# Tuning a minibinder against a putative metallophosphoesterase

The target is a putative calcineurin-superfamily metallophosphoesterase from the Terrabacteria group, or possibly one domain of it.

Target sequence: MKVLAFSDLRTTESLPDVNPDLVILLGHIPSKKVNEIEQKYDCTILGLLSNSCSPRLYEDTTVVNLHRRVVDIEGIRFAGFGGVPLHNNDSFGYYSEEEVEKFVEQLSVSNVDVLISYANLAYGDIKGANAKDGFKAYNRIVIEGISKYIIHGRLYSDFKRKLGETEIFSVYPYKIITLTK

Starting minibinder, 71 residues: GAKVEEISDNSLRVIFDGKAYLFDFDEYDPVLQVYDEKTKEVKSLTEEEANSLPKEVRDFYIKLKERYEKR

Here is the predicted structure of the unmutated complex.
Amino acid sequence: MKVLAFSDLRTTESLPDVNPDLVILLGHIPSKKVNEIEQKYDCTILGLLSNSCSPRLYEDTTVVNLHRRVVDIEGIRFAGFGGVPLHNNDSFGYYSEEEVEKFVEQLSVSNVDVLISYANLAYGDIKGANAKDGFKAYNRIVIEGISKYIIHGRLYSDFKRKLGETEIFSVYPYKIITLTK
Amino acid sequence: GAKVEEISDNSLRVIFDGKAYLFDFDEYDPVLQVYDEKTKEVKSLTEEEANSLPKEVRDFYIKLKERYEKR
Repeated sequence: MKVLAFSDLRTTESLPDVNPDLVILLGHIPSKKVNEIEQKYDCTILGLLSNSCSPRLYEDTTVVNLHRRVVDIEGIRFAGFGGVPLHNNDSFGYYSEEEVEKFVEQLSVSNVDVLISYANLAYGDIKGANAKDGFKAYNRIVIEGISKYIIHGRLYSDFKRKLGETEIFSVYPYKIITLTK
Repeated sequence: GAKVEEISDNSLRVIFDGKAYLFDFDEYDPVLQVYDEKTKEVKSLTEEEANSLPKEVRDFYIKLKERYEKR
């Protein structure tokens, strides 16, 4: 399965000329770019919202909001979680570690292949990472091998890393990813 | 006893006494982490902490580290 994932798009960013099986919007996508993406790509679009997005960004779009949901696409099971770590802010798109721990517990028994997320896992506990804080609860996914893939944004950095048996893709501004079951 | 899952030549998972340990020596710096099922806590381990684990876990860490250092 060929996935085209986007994160943190600027309004001036050119969209790649590719034909993906699936598009993923990880977060922080301007409404103008959501419309351009819908017009350019003829496939399912999964979406998540960052802390900076309108809660209604996808309401008049074909984008499937995957926040706290699991979907099966061509035999690959995707789970999604939007937003960023809560710091003392009680507004839309901020989540506590306890909330994310409960979500990861559900993933551990749900036979999920891919986690898509706006926020990263806690790279700061791993030497060589130059990451902001992240959800520490996501590190359980790597420690226990709960999913084969994690695709995330937020870091404004394009890289790939394998931790344990989990392949992790950091997306900025987009990435073409081949997923296998 | 400990349950050991070999992920690759450079990576092991060890499950012992309600904890899951990841010892991952890929081409970057080693990743040493533990998840405690009872407390739901994730923690990174220093090499000193890894050397102080119960022998049922520590011995696998030491064997993996020695293999990595000989490559």

The site on the target spans a helix carrying N139, R140, V142, I143 and E144, a strand from K160 to L163, the loop residues G164 and E165, and another loop around Y123. The binder faces it mostly with beta strands.

All structures and binding changes here are computational predictions, and none has been checked by measurement. Each mutant is built on and compared with the working design, the best so far. Edits always name binder residues.

## Along the target helix

What does Y35V/E37R do? Binder Y35 hydrogen-bonds to target R140 and rests against R140, I143 and E144, while binder E37 sits near the similarly charged target E144.

Prediction: The mutant is predicted to bind far worse, with no reliable bound arrangement. Losing the tyrosine's ring and hydroxyl may outweigh any benefit from the charge reversal, though the edits are not separated.

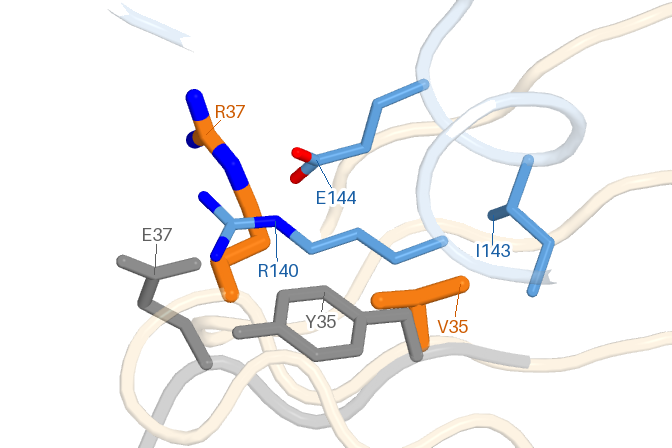
Y35V/E37R overlaid on the earlier pose near target R140, I143 and E144, with old side chains gray, new ones orange and target residues blue. Dashes in these pictures mark polar contacts in a single prediction; the text goes by what most predictions agree on, which may be fewer bonds.

What about A20T, on strand 3, where alanine only grazes target I143 and E144?

Prediction: Predicted affinity rises, and this becomes the working design. Threonine lies against both residues, so its extra bulk probably fills a small gap. Binder E37 also no longer sits close to target E144.

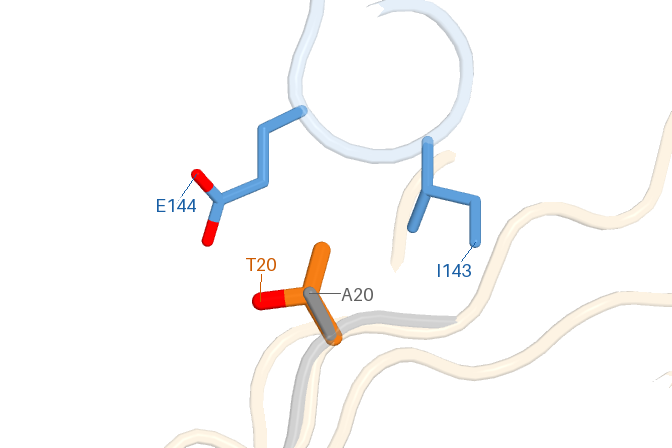
A20T beside target I143 and E144.

## Around target G164 and across the binder's sheet

How does I7L fare, given that this strand 1 isoleucine touches target G164 and E165?

Prediction: A large predicted loss follows, and the binder cannot be placed with confidence. Leucine is the same size as isoleucine, so branching seems to matter in this version of the interface.

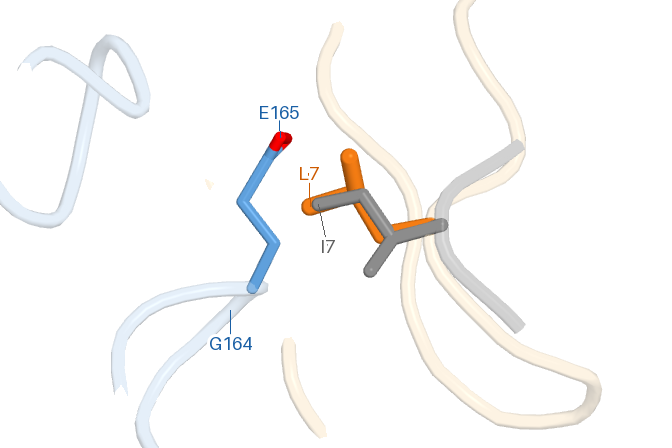
I7L overlaid on the earlier pose, with target G164 and E165.

And I7K/V42L? It puts a charge at that same position and enlarges binder V42, which meets target N139, R140 and I143 from strand 5.

Prediction: The pair is computed to be strongly unfavorable, leaving no dependable complex. Lysine may suit its spot poorly, or leucine may crowd the helix.

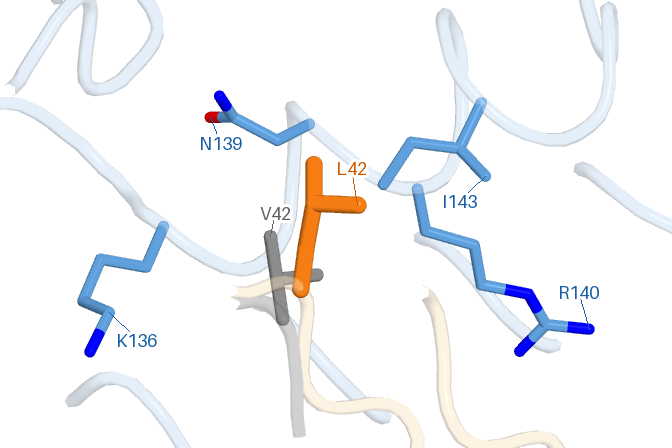
V42L overlaid on the earlier pose, with target K136, N139, R140 and I143.

What happens with I7H/D29L, which replaces the isoleucine beside target G164 and a loop aspartate touching target K127?

Prediction: Predicted affinity falls sharply, and no clear binding mode emerges. A polar ring may be a poor substitute for isoleucine here, but either edit could be responsible.

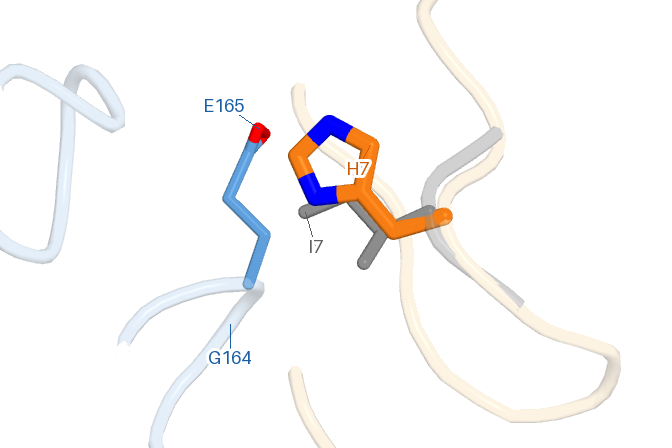
I7H overlaid on the earlier pose, with target G164 and E165.

What comes of L22Y/E27D/S44Y? Binder L22 nestles against target V142, I143 and G164. Binder E27 has no lasting contact, and binder S44 now only brushes target D125.

Prediction: This is a far poorer predicted binder, with no trustworthy placement. Tyrosine may be too large for the space at position 22, although the other edits cloud that reading.

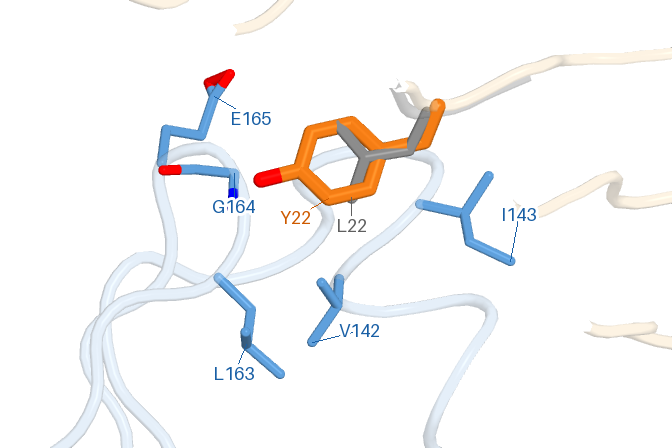
L22Y overlaid on the earlier pose, with target V142, I143, L163 and G164.

How does the site respond to R13Y/D24F? Binder R13, on strand 2, hydrogen-bonds to the target's I143 backbone, leans on E144 and forms a salt bridge with E165. Binder D24, on strand 3, hydrogen-bonds to the target's G164 backbone.

Prediction: The predicted loss is large, and the bound geometry is uncertain. Bulky aromatic rings probably cannot reproduce those polar links.

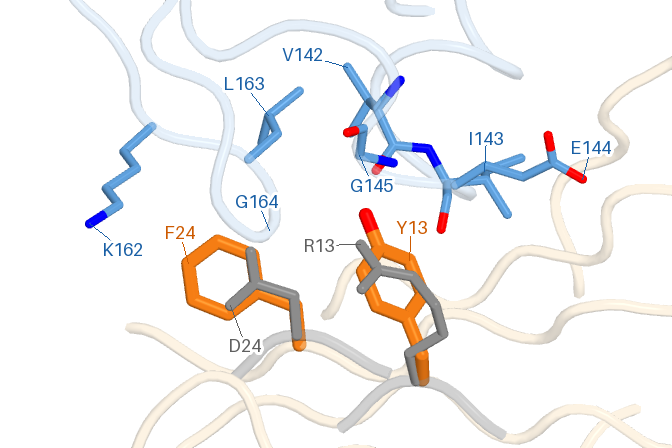
R13Y/D24F overlaid on the earlier pose, with target I143, E144, L163 and G164.

What of L22V/D24T, which puts beta-branched residues at the leucine touching target V142, I143 and G164 and the aspartate bonded to G164?

Prediction: It is predicted to bind much worse and finds no convincing pose. Valine may be too short to reach the hydrophobic patch, but this pair cannot establish that.

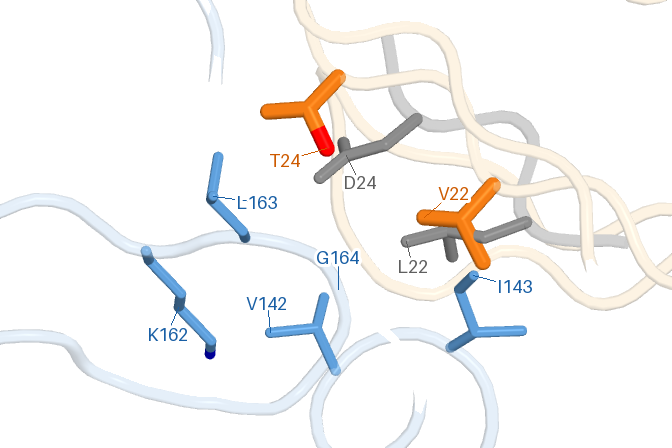
L22V/D24T with target V142, I143, K162, L163 and G164.

What does R13N do alone, replacing the arginine that reaches target I143, E144 and E165?

Prediction: Predicted affinity drops steeply, with no well-defined complex. This time the effect belongs to position 13. Short, neutral asparagine presumably lacks both the reach and the charge for this acidic patch.

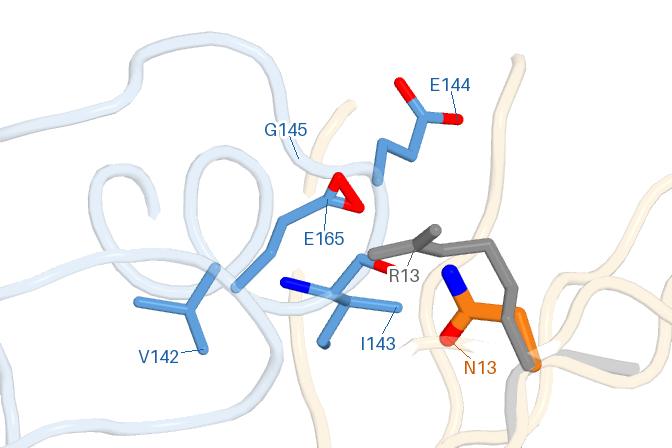
R13N overlaid on the earlier pose, with target I143, E144 and E165.

## The charged rim and the target strand

How does K40H/S44K play out on strand 5? Binder K40 touches target E101 and pairs with E105, though it is also near the positive R140. Binder S44 skims target D125.

Prediction: The change is computed to be highly unfavorable, and the binder's position is unresolved. Mostly neutral histidine could give up the salt bridge, or the new lysine could fit badly.

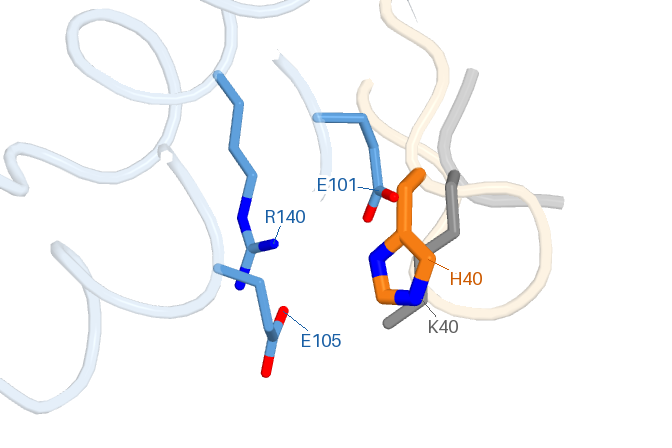
K40H overlaid on the earlier pose, with target E101, E105 and R140.

What about D24T/E37K? Binder D24 bonds to the target's G164 backbone, while binder E37, in a loop, has no stable partner.

Prediction: The mutant is predicted to bind better and becomes the working design. T24 keeps the hydrogen bond and adds packing against target L163, whereas K37 makes no lasting contact. Binder D26, Y28 and D29 all engage target R161, through a salt bridge, packing and a backbone hydrogen bond respectively. Binder T20 lets go of target E144, and binder V31 of target I126.

Threonine suits a strand and offers both a hydroxyl and a methyl, making it the likelier contributor, though K37 may help through overall charge. The result also casts suspicion on L22V in the earlier pair.

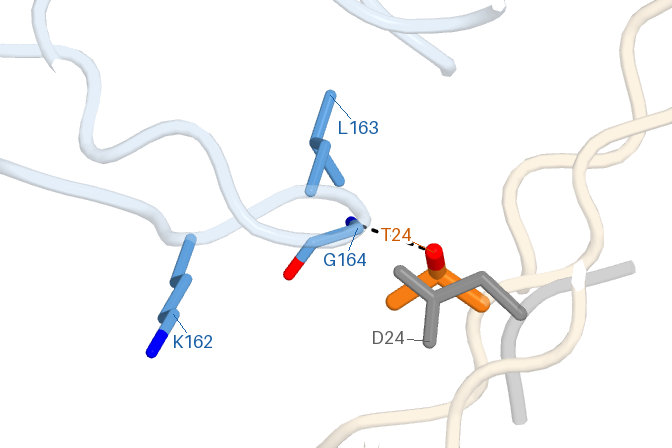
D24T beside target K162, L163 and G164.

What follows from I7F/K40M, when binder I7 touches target G164 and E165, and binder K40 now rests on target E101?

Prediction: This is a poorer predicted binder. F7 keeps the same partners, M40 only brushes target E105 and R140, and binder T24 loses its hydrogen bond. Binder E5 also ends up near the like-charged target E165, so the larger ring may shift the sheet, although losing the lysine could matter too.

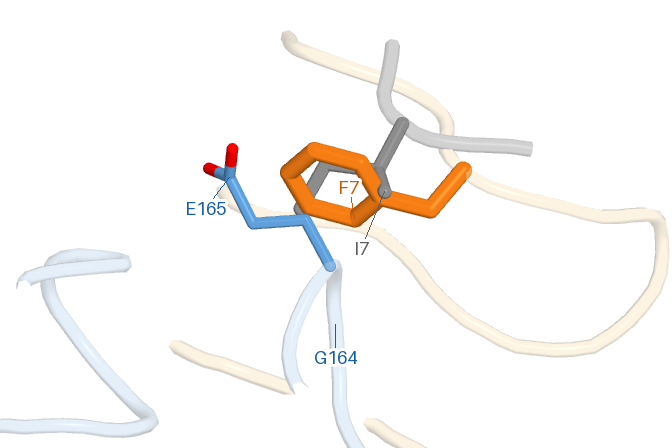
I7F beside target G164 and E165.

## Between the target's helix, strand and loops

What does I7L/D29Y/Q33W do? Binder I7 meets target G164 and E165, and the backbone of binder D29 bonds to target R161. Binder Q33, on strand 4, hydrogen-bonds to target N139 and the A122 backbone, and touches I143.

Prediction: There is a predicted gain, and all three edits enter the working design. W33 trades the hydrogen bonds for packing against target L121, Y123, N139, V142, I143 and L163. Y29 keeps the backbone bond, lies against target I126 and R161, and adds hydrogen bonds to R161 and the Y123 backbone. L7 touches only target G164.

The aromatic rings plausibly fill a largely hydrophobic hollow. Given the predicted loss for I7L alone, leucine may simply be tolerated here.

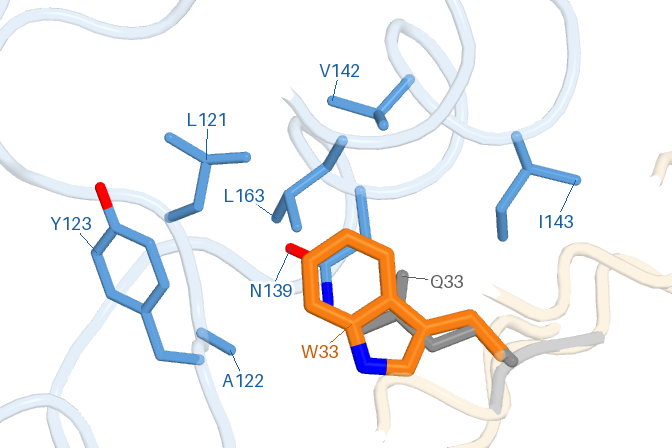
Q33W among target L121, Y123, N139, V142, I143 and L163.

How does L7N/Y28Q/V34W compare? Binder L7 contacts target G164, binder Y28 lies on target R161, and binder V34 scarcely reaches target I143.

Prediction: Predicted affinity falls. Each position keeps its partner, N7 adds target E165, and binder V42 loses touch with target K136. These small contact changes do not clearly explain the result.

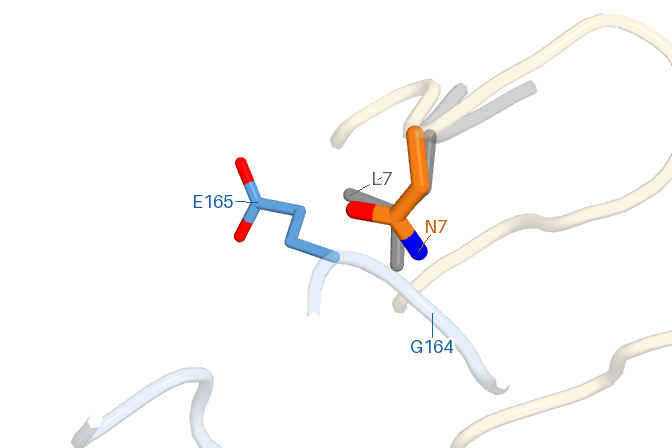
L7N beside target G164 and E165.

And R13K/Y29D/V31I? Binder R13 holds target I143, E144 and E165, binder Y29 spans target Y123, I126 and R161, and binder V31 touches target L163.

Prediction: The mutant is predicted to bind far worse. K13 retains only the bond to the target's I143 backbone. D29 keeps its backbone bond and touches target D125, but lacks the tyrosine's side-chain contacts. I31 adds target R161, while binder T24 loses its hydrogen bond. The missing salt bridge and ring are the likely costs.

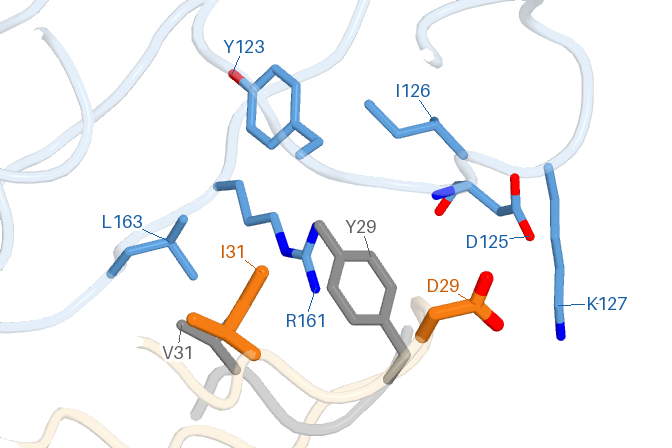
Y29D/V31I with target Y123, D125, I126, R161 and L163.

What is the effect of R13D/Y29G/K40G, which replaces that same arginine and tyrosine along with the lysine on target E101?

Prediction: The combination is computed to be very unfavorable. D13 hardly reaches target I143, G29 keeps only its backbone bond to target R161, and G40 has no stable contact. Binder Y28 picks up target F159. Lost packing and a negative charge facing an acidic patch probably both contribute.

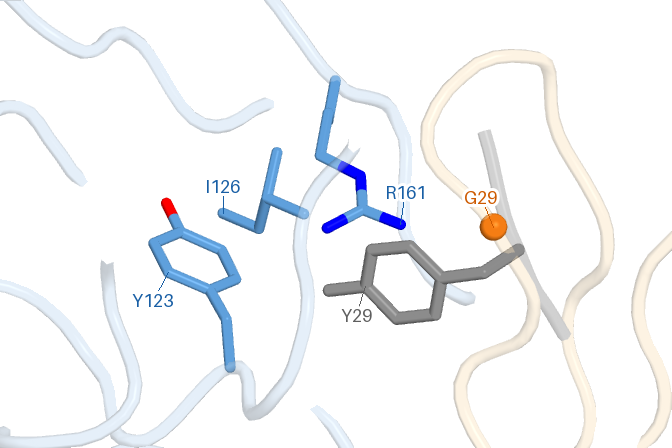
Y29G with target Y123, I126 and R161.

## What this target wants

The best design carries I7L/A20T/D24T/D29Y/Q33W/E37K. It is predicted to bind far better than the start, with a confidently modelled interface.

Final sequence: GAKVEELSDNSLRVIFDGKTYLFTFDEYYPVLWVYDKKTKEVKSLTEEEANSLPKEVRDFYIKLKERYEKR

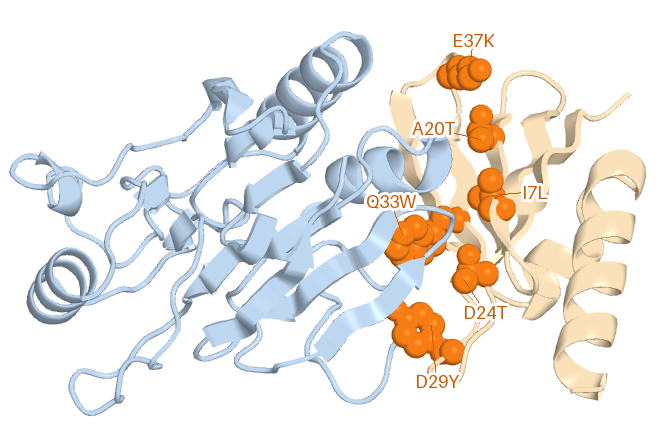
The whole final complex, with the target pale blue, the binder pale orange and side chains that differ from the start as orange spheres.

The predictions favor hydrophobic cover around target V142, I143 and L163, supplied by binder L22 and W33, with T20 and Y35 along the helix. They favor arginine at binder position 13 to reach target E165, threonine at 24 to meet target L163 and G164, and a binder loop of D26, Y28 and Y29 around target R161. Binder K40 and V42 line the rim. Of these preferences, only T20 and R13 rest on single edits.

The predictions argue against shortening or neutralizing binder R13 and, less directly, against resizing L22, removing the rings at 29 and 35, or replacing K40. Binder position 7 depends on its surroundings: isoleucine is the cautious choice, and leucine appears in a predicted gain only alongside Y29 and W33.